# Mutations in a minibinder against a death-on-curing family protein

The target is a death-on-curing family protein from Gammaproteobacteria, possibly a single domain of it.

Target sequence: MDMRKIKMLTIEEVIKIHDDILNNSGGLAGLSLYKSLEAALNRAENYSFYEEVNDLFEIASIYCIAIAQGHLFNDGNKRTAFSVMYNFLEINGYELEAKSKIIVDVMLKVAEKKLTKKELSKWIKENVLTKIIRKQIIQ

Starting binder, 65 residues: MTLKESLIKIRRTLIERYARENPEDVEETKRRLSKKSSIRKAESFIEIFELFKKESKENGGKKDD

Co-folded model of the target and the binder:
Amino acid sequence: MDMRKIKMLTIEEVIKIHDDILNNSGGLAGLSLYKSLEAALNRAENYSFYEEVNDLFEIASIYCIAIAQGHLFNDGNKRTAFSVMYNFLEINGYELEAKSKIIVDVMLKVAEKKLTKKELSKWIKENVLTKIIRKQIIQ
Amino acid sequence: MTLKESLIKIRRTLIERYARENPEDVEETKRRLSKKSSIRKAESFIEIFELFKKESKENGGKKDD
């Protein structure tokens, strides 16, 4: 039951993540394709109907791929894609833990369309810590 | 506000939303938001972001990272 209530990021939260990162790190702020971002978030939400833990990892991958490959922002699409993916996992009780160089390699492959959604989902599943969710699942 | 401070604030805001929606998780939320954990995570993000920038410059310089 509780795993069926996947917590989704709102479009406003995604835009704010992007804008806060870009305004404070140098680069071009701004969203170029609002409706395309909205469509990507709706596509991610549709996967939540399958109610499995793997649905979380597939949804995280949908966010990441849509932002990194879709060029939805004027600048910072890889930074934003990673941050959105990471924070989506965090609000659902998963902490992604991997070496920074490995994360960069994965994100470059995503941006270059060299990693499928299924491959990214598998990598995420293999690299999350479930400290908070483990206690909830056992209960 | 520095990038480090912004990254800490972003993560804190979202985890606090999760905590409001899941009040049984308060102790776990406090652990995830500890000062040491928050700083370590923000520094990890900054390292990743800098590596993205370096890859863009080496490939002829469009900012889309």
């Amino acid at each position: 039951m509780d795993m069926r209530k996947i917590k989704m990021l709102t479009i406003e939260e995604v835009i704010k993540i992007h804008d806060d990162i870009l305004n404070n790190s140098g680069g071009l702020a701004g969203l170029s394709l609002y409706k395309s971002l909205e469509a990507a978030l709706n596509r991610a939400e549709n996967y939540s109907f399958y109610e499995e833990v793997n649905d979380l990892f597939e949804i995280a991958s949908i966010y990441c791929i849509a932002i990194a490959q879709g060029h939805l922002f004027n600048d910072g699409n890889k930074r934003t894609a990673f941050s959105v993916m990471y924070n989506f996992l965090e609000i659902n009780g998963y902490e992604l833990e991997a070496k920074s160089k490995i994360i960069v390699d994965v994100m470059l492959k995503v941006a270059e369309k060299k990693l499928t959604k299924k491959e990214l989902s598998k990598w995420i599943k293999e690299n999350v810590l479930t400290k908070i969710i483990r206690k909830q699942i056992i209960q | 506000m520095t990038l480090k401070e912004s990254l800490i604030k972003i993560r804190r805001t979202l985890i606090e939303r999760y905590a409001r929606e899941n009040p049984e998780d308060v102790e776990e939320t406090k652990r995830r938001l500890s000062k040491k954990s928050s700083i370590r995570k923000a520094e990890s993000f900054i390292e990743i972001f800098e590596l993205f920038k370096k890859e863009s410059k080496e490939n002829g310089g469009k900012k889309d990272d």

All structures and binding effects described here are computed, and none is measured.

The binder has three helices and a tail. Helix 1 runs along the target from Leu9 to Asn24, and helix 2 meets target Glu90 and Ile132. Helix 3 covers a largely nonpolar surface that includes target Phe82, Tyr86, Ile103 and Val104, while the tail reaches target Asp75 to Arg79. Each round mutates the template, the best binder so far, and is compared with it.

## Round 1: Thr2 to Asn, Arg32 to Leu, Asp64 to Asn

Binder Thr2 grazes target Asn24. Arg32 forms a salt bridge and a backbone hydrogen bond with target Glu90, and Asp64 hydrogen bonds to target His71, Asn77 and Lys78, close to the like-charged Asp75.

The binder with these mutations is predicted to match the template, which is retained. All three new side chains meet the target only lightly. The lost polar bonds may be worth little, or their loss may be offset by less repulsion from target Asp75.

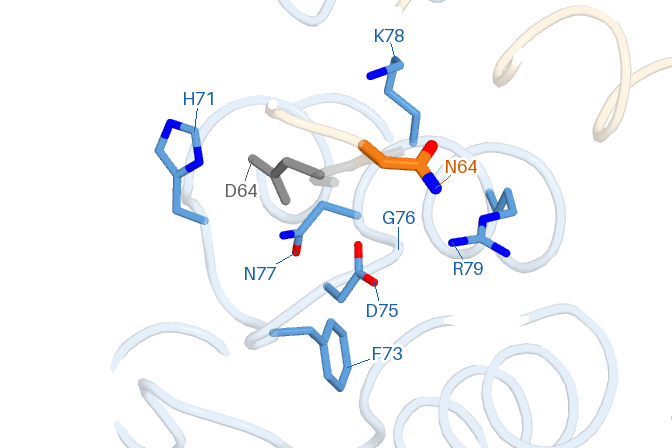
Asp64 to Asn near target His71 and Asp75 to Arg79, with the old side chain gray, the new one orange and target residues blue. Here and below, any dashes link polar atoms that lie close in one sampled model; the text counts only contacts that most of the models share.

## Round 2: Ser6 to His

Binder Ser6, in helix 1, hydrogen bonds to target Asn24.

The modeled complex suggests that histidine leaves binding about the same, so the template stays. His6 keeps the bond and rests against Asn24, but binder Leu7 loses touch with target Ile21, possibly canceling any gain.

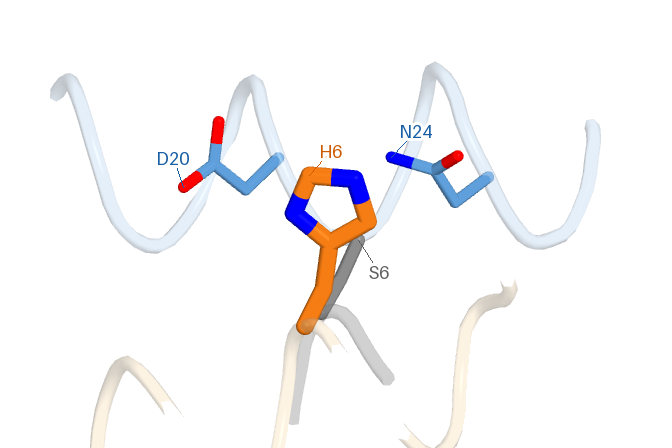
Ser6 to His beside target Asp20 and Asn24.

## Round 3: Phe45 to Tyr

Binder Phe45, in helix 3, lies against target Phe82, Ser83 and Tyr86.

If this mutation is applied, binding is expected to go down, and it is not kept. Tyr45 retains the aromatic neighbors but loses Ser83, and helix 1 gives up contacts with target Ile21 and Ser25. The added hydroxyl finds no hydrogen bond on the target, so it probably crowds a snug site without repaying the cost of burial.

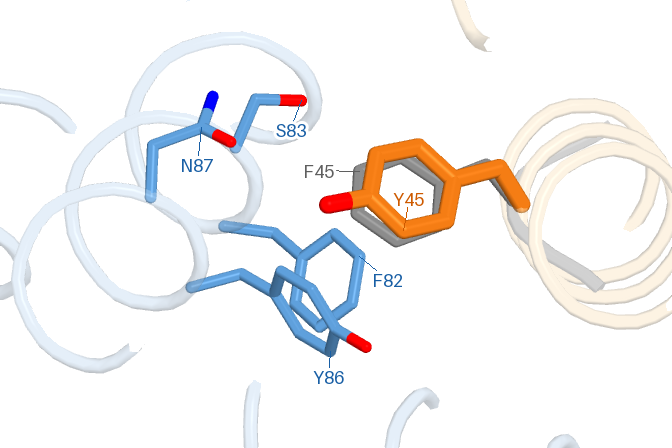
Phe45 to Tyr among target Phe82, Ser83, Tyr86 and Asn87.

## Round 4: Glu28 to Ile, Arg32 to Ala, Asp64 to Asn

In helix 2, binder Glu28 and Arg32 both touch target Ile132, and Arg32 pairs with target Glu90. Asp64 bonds to the target around Asn77.

These mutations are predicted to make the binder bind no differently, and the template stands. Ile28 meets target Gln136, Ala32 has no lasting contact, and Asn64 bonds to the backbone of target Asn74 and Gly76. As in round 1, the Arg32 salt bridge appears dispensable.

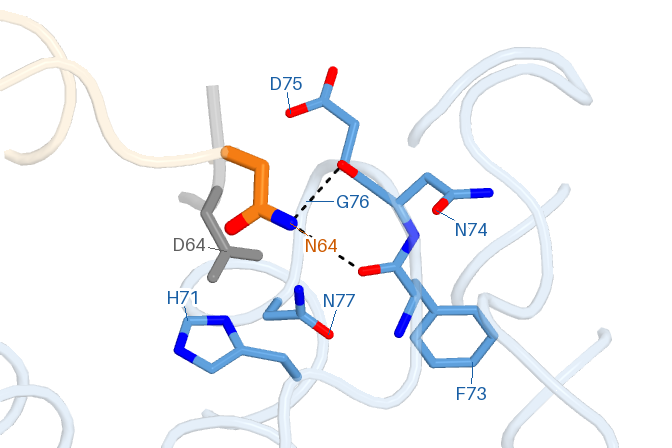
Asp64 to Asn beside target His71 and Phe73 to Asn77.

## Round 5: Leu3 to Ile, Arg11 to Lys, Arg32 to Glu

Binder Leu3 leans on target Asn24 and Ser25, while Arg11 and Arg32 each form a salt bridge with target Glu90.

There is reason to expect that these mutations make binding far weaker, and they are dropped. The variant cannot be placed reliably on the target, so its contacts are unknown. Plausibly, Glu32 repels target Glu90 just as the shorter Lys11 weakens the remaining bridge, but no mutation is tested separately.

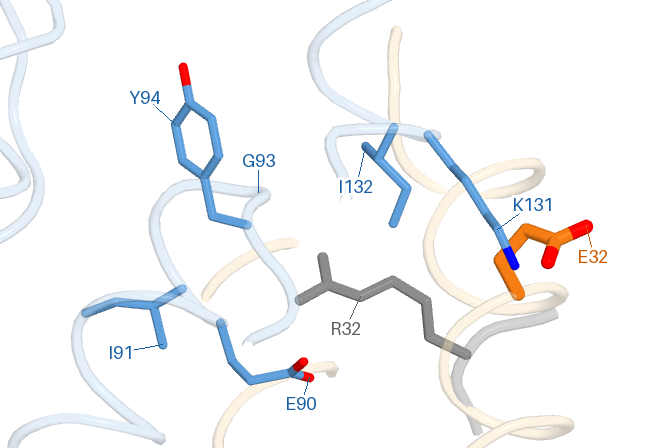
Arg32 to Glu near target Glu90, Lys131 and Ile132, with the variant laid onto the earlier design's pose.

## Round 6: Met1 to Ala, Ile10 to Trp, Tyr18 to Asp

Binder Met1 brushes target Asn24. In helix 1, Ile10 sits against target Ile17 and Asp20, and Tyr18 against target Ile91.

This binder is predicted to underperform the template and is set aside. Ala1 makes no steady contact, Trp10 spreads over target Glu13, Lys16 and Ile17, and Asp18 gains a salt bridge with target Lys7. Helix 1 also loses contact with target Ile21 and Ser25. The bulky tryptophan may displace the helix, or the aspartate's charge may sit poorly beside nonpolar Ile91.

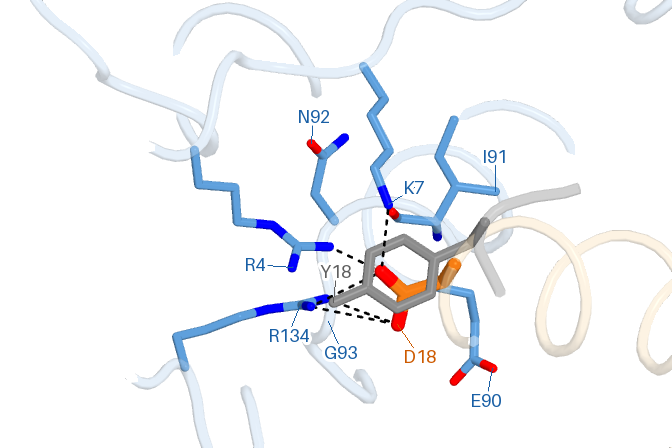
Tyr18 to Asp near target Arg4, Lys7, Glu90 and Ile91.

## Round 7: Phe45 to Tyr, Ile48 to Arg, Leu51 to Met

All three binder positions lie in helix 3. Phe45 contacts target Phe82, Ser83 and Tyr86; Ile48 contacts target Phe82, Ser100, Ile103 and Val104; and Leu51 contacts target Lys101 and Val104.

The modeled complex suggests that these mutations loosen binding greatly, and none is kept. Tyr45 holds only Phe82, Arg48 bonds to Ser100 but loses Val104, and Met51 adds Ser100. The drop exceeds that for Tyr45 alone, perhaps because arginine brings a charge into a nonpolar patch, although Met51 could contribute.

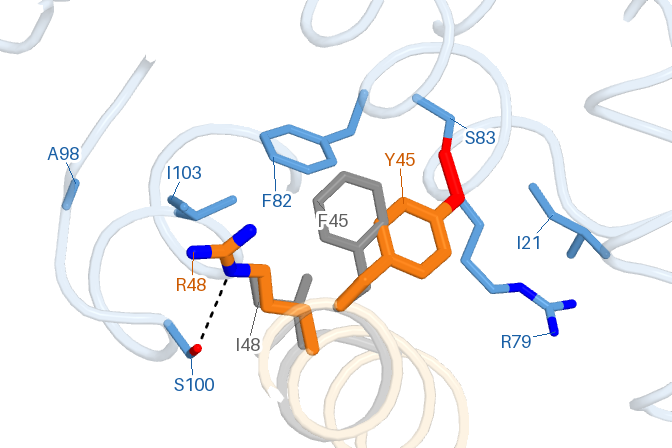
Ile48 to Arg and Phe45 to Tyr near target Phe82, Ser83, Ser100 and Ile103.

## Round 8: Asp25 to Leu

Binder Asp25, in the loop before helix 2, just reaches target Gln136.

With leucine here, binding is expected to stay flat, and the template is unchanged. Leu25 settles against target Ile133, a nonpolar contact that may be too peripheral to matter.

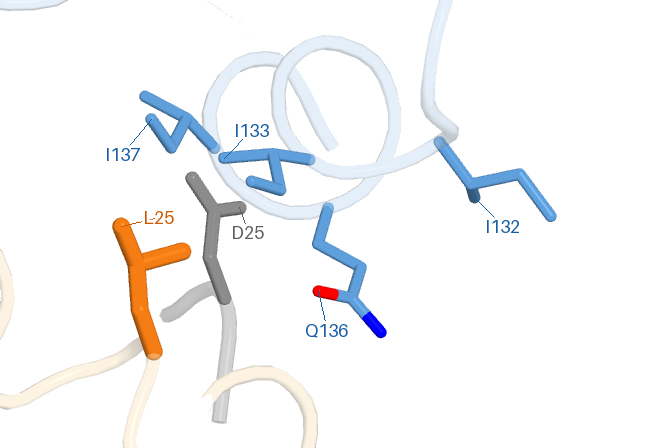
Asp25 to Leu near target Ile132, Ile133, Gln136 and Ile137.

## Round 9: Glu28 to Arg, Arg40 to Trp, Phe45 to Tyr

Binder Glu28 touches target Ile132, Arg40 skims target Glu95, and Phe45 lies against target Phe82, Ser83 and Tyr86.

These mutations are predicted to make the binder bind worse, and they are discarded. Arg28 bonds to the backbone of target Gly93 and meets Lys131, while Trp40 finds no stable partner. Tyr45 again loses Ser83 and, given round 3, could account for the decline by itself.

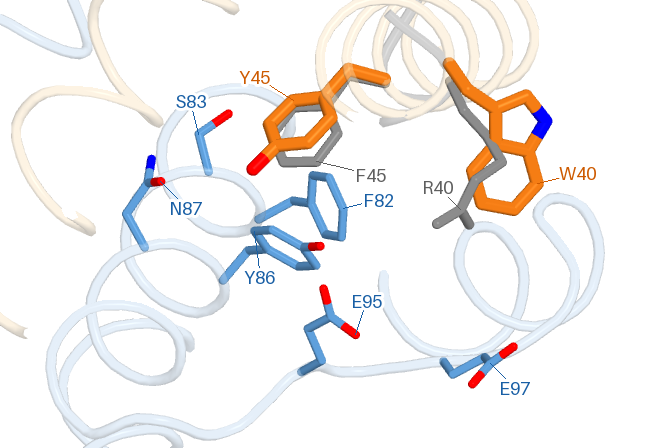
Phe45 to Tyr and Arg40 to Trp near target Phe82, Tyr86, Glu95 and Glu97.

## Round 10: Lys41 to Val

Binder Lys41, in helix 3, rests on and hydrogen bonds to target Tyr86, and forms salt bridges with target Glu95 and Glu97.

There is reason to expect that valine makes binding stronger, and this variant becomes the template. Val41 keeps only the contact with Tyr86, while binder Ile15 now reaches target Glu90. A compact nonpolar group probably covers the tyrosine ring at less cost than a flexible, charged lysine, whose salt bridges must compete with water.

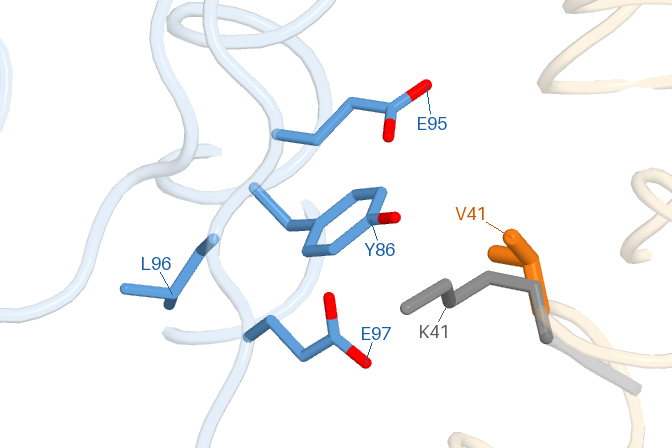
Lys41 to Val beside target Tyr86, Glu95, Leu96 and Glu97.

## Round 11: Ser6 to Glu, Ser44 to Lys, Asp64 to Asn

Binder Ser6 bonds to target Asn24, Ser44 in helix 3 grazes target Ser100, and Asp64 now rests against target Asn77.

This binder is predicted to match the Val41 template, which remains in place. Lys44 hydrogen bonds to target Ser100 and the Ala98 backbone, and Asn64 to target His71, Asn77 and Lys78. Glu6 trades its bond for a position near the like-charged target Asp20, so gains and losses may cancel.

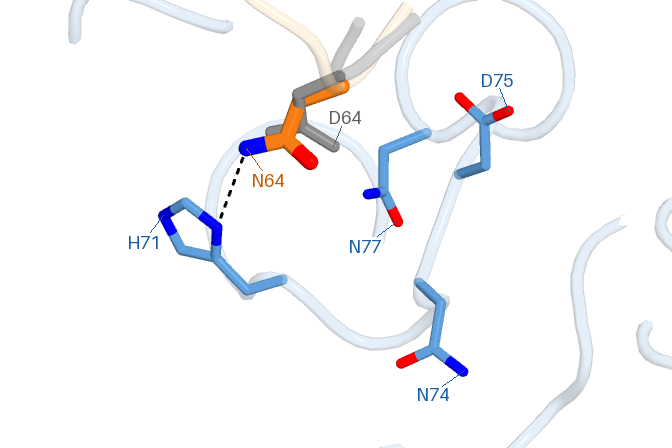
Asp64 to Asn near target His71, Asn74, Asp75 and Asn77.

## Round 12: Met1 to Thr

Met1, at the binder's N-terminus, only brushes target Asn24.

The modeled complex suggests that threonine does not change binding, and it is not adopted. Thr1 has no lasting target contact, consistent with a terminus that contributes little.

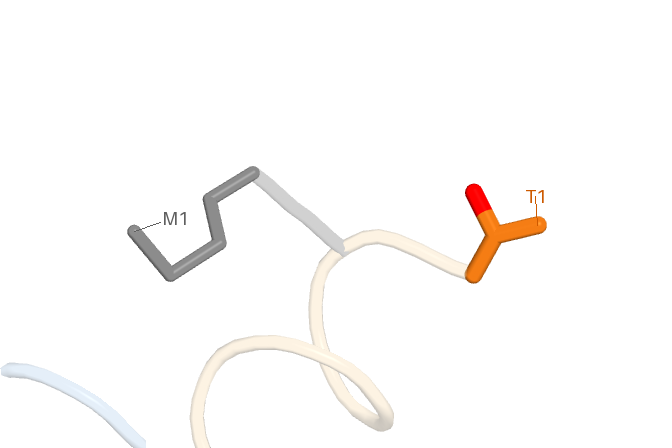
Met1 to Thr, with the old binder laid onto the new pose and no target residue close enough to draw.

## Round 13: Asn22 to His, Ser37 to Glu, Ser44 to Lys

Binder Asn22, in the loop after helix 1, lightly touches target Lys7. In helix 3, Ser37 has no steady partner and Ser44 grazes target Ser100.

If these mutations are applied, binding is expected to go up, and all three enter the template. His22 lies against Lys7, and the longer Lys44 again bonds to target Ala98 and Ser100. Binder Tyr18 gains a bond to the target Met8 backbone, and binder Phe52 meets target Phe82. These additions may outweigh placing Glu37 near the like-charged target Glu95. No mutation can be credited alone, and Lys44 made the same contacts in round 11 without a net gain.

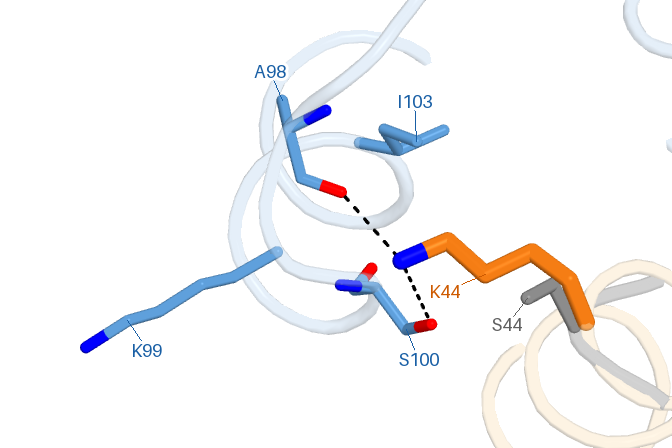
Ser44 to Lys beside target Ala98, Lys99, Ser100 and Ile103.

## Round 14: Asp64 to Asn

In the current template, binder Asp64 only skims target Asp75 to Lys78.

This mutation is predicted to make the binder bind no differently, so aspartate stays. Asn64 hydrogen bonds to target His71. Its partners have shifted from round to round, suggesting a mobile position where either side chain serves.

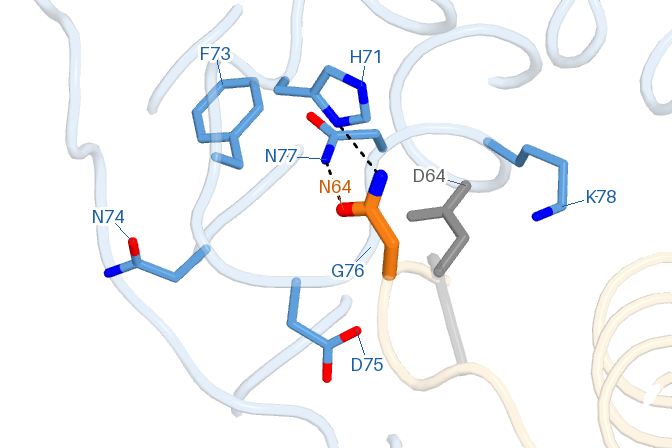
Asp64 to Asn near target His71 and Phe73 to Lys78.

## Round 15: Ser6 to Glu, Arg17 to Tyr, Asp65 to Asn

Binder Ser6 bonds to target Asn24. Arg17, in helix 1, forms a salt bridge with target Glu13 and bonds to the target Met8 backbone. The terminal Asp65 pairs with target Arg79 but lies near the like-charged Asp75.

There is reason to expect that these mutations make binding stronger, and all are carried forward. Asn65 hydrogen bonds to Arg79 through both backbone and side chain, and it sheds the side-chain charge near Asp75. Tyr17 hardly reaches Glu13, Glu6 again sits near target Asp20, and binder His22 moves to target Arg4. The tail offers the most plausible explanation, though its effect is not isolated.

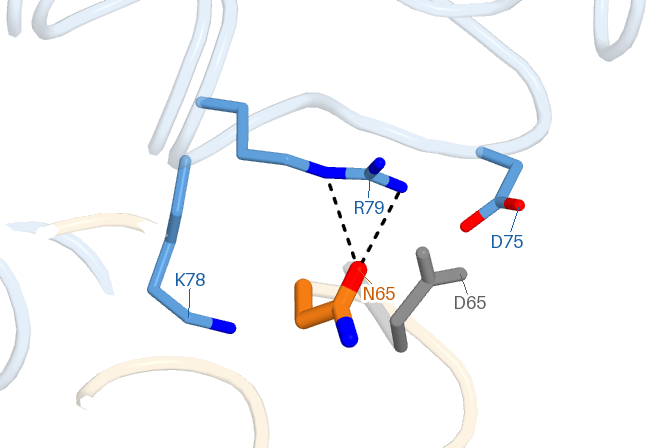
Asp65 to Asn beside target Asp75, Lys78 and Arg79.

## Round 16: Arg31 to Tyr

Binder Arg31, in helix 2, lies close to the like-charged target Arg134.

The binder with Tyr31 is predicted to match the template and is not adopted. Tyr31 hydrogen bonds to Arg134 and rests against it and target Ile138. These contacts look favorable and do not explain the flat result.

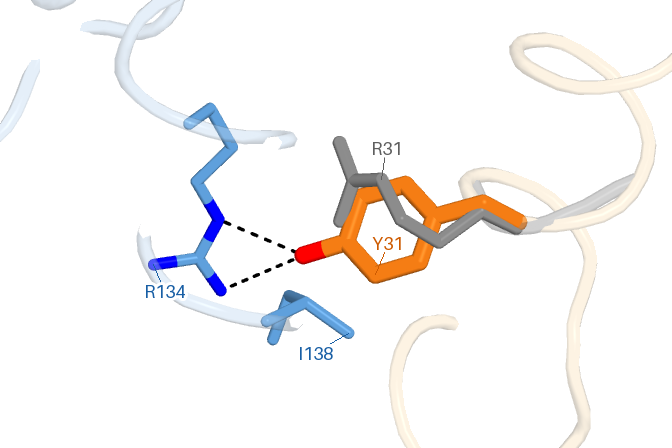
Arg31 to Tyr beside target Arg134 and Ile138.

## The best binder and what the target favors

The best design is the round 15 template, which carries Glu6, Tyr17, His22, Glu37, Val41, Lys44 and Asn65. It is predicted to bind far better than the starting binder, and its interface is modeled with confidence.

Final sequence: MTLKEELIKIRRTLIEYYAREHPEDVEETKRRLSKKESIRVAEKFIEIFELFKKESKENGGKKDN

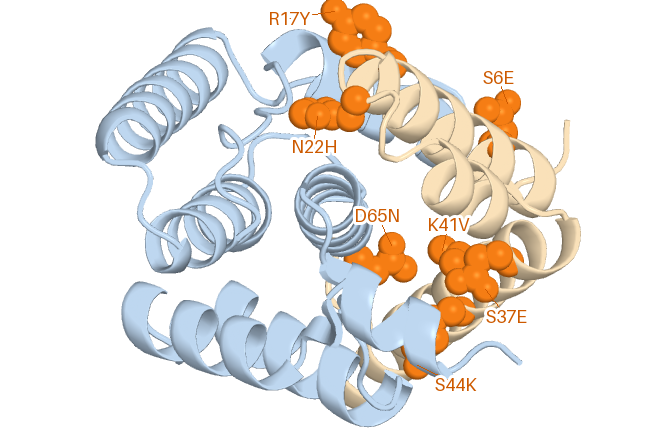
The final complex, with the target pale blue, the binder pale orange and side chains that differ from the start shown as orange spheres.

The predictions favor a nonpolar face on binder helix 3. Phe45, Ile48, Phe49, Leu51 and Phe52 cover target Ile21, Phe82, Tyr86, Ile103, Val104 and Met107. A small nonpolar residue at position 41, against target Tyr86, is the only gain traced to a single mutation. Along helix 1, the favored design keeps aliphatic side chains at positions 3, 7, 10 and 14, Arg11 paired with target Glu90, and Tyr18 against target Leu9 and Ile91.

Around this core, the predictions favor Lys44 reaching target Ala98 and Ser100, His22 near target Arg4, and a neutral Asn65 bonding to target Arg79, though each helps only as part of a group. The substitutions tried alone at binder positions 1, 6, 25, 31 and 64 make little predicted difference.

The clearest thing to avoid is tyrosine at position 45. With less certainty, the predictions also disfavor a charge at position 48, an acid at position 32 facing target Glu90, and Trp10 combined with Asp18. Salt bridges alone are a poor guide on this target, since several are lost with no predicted penalty.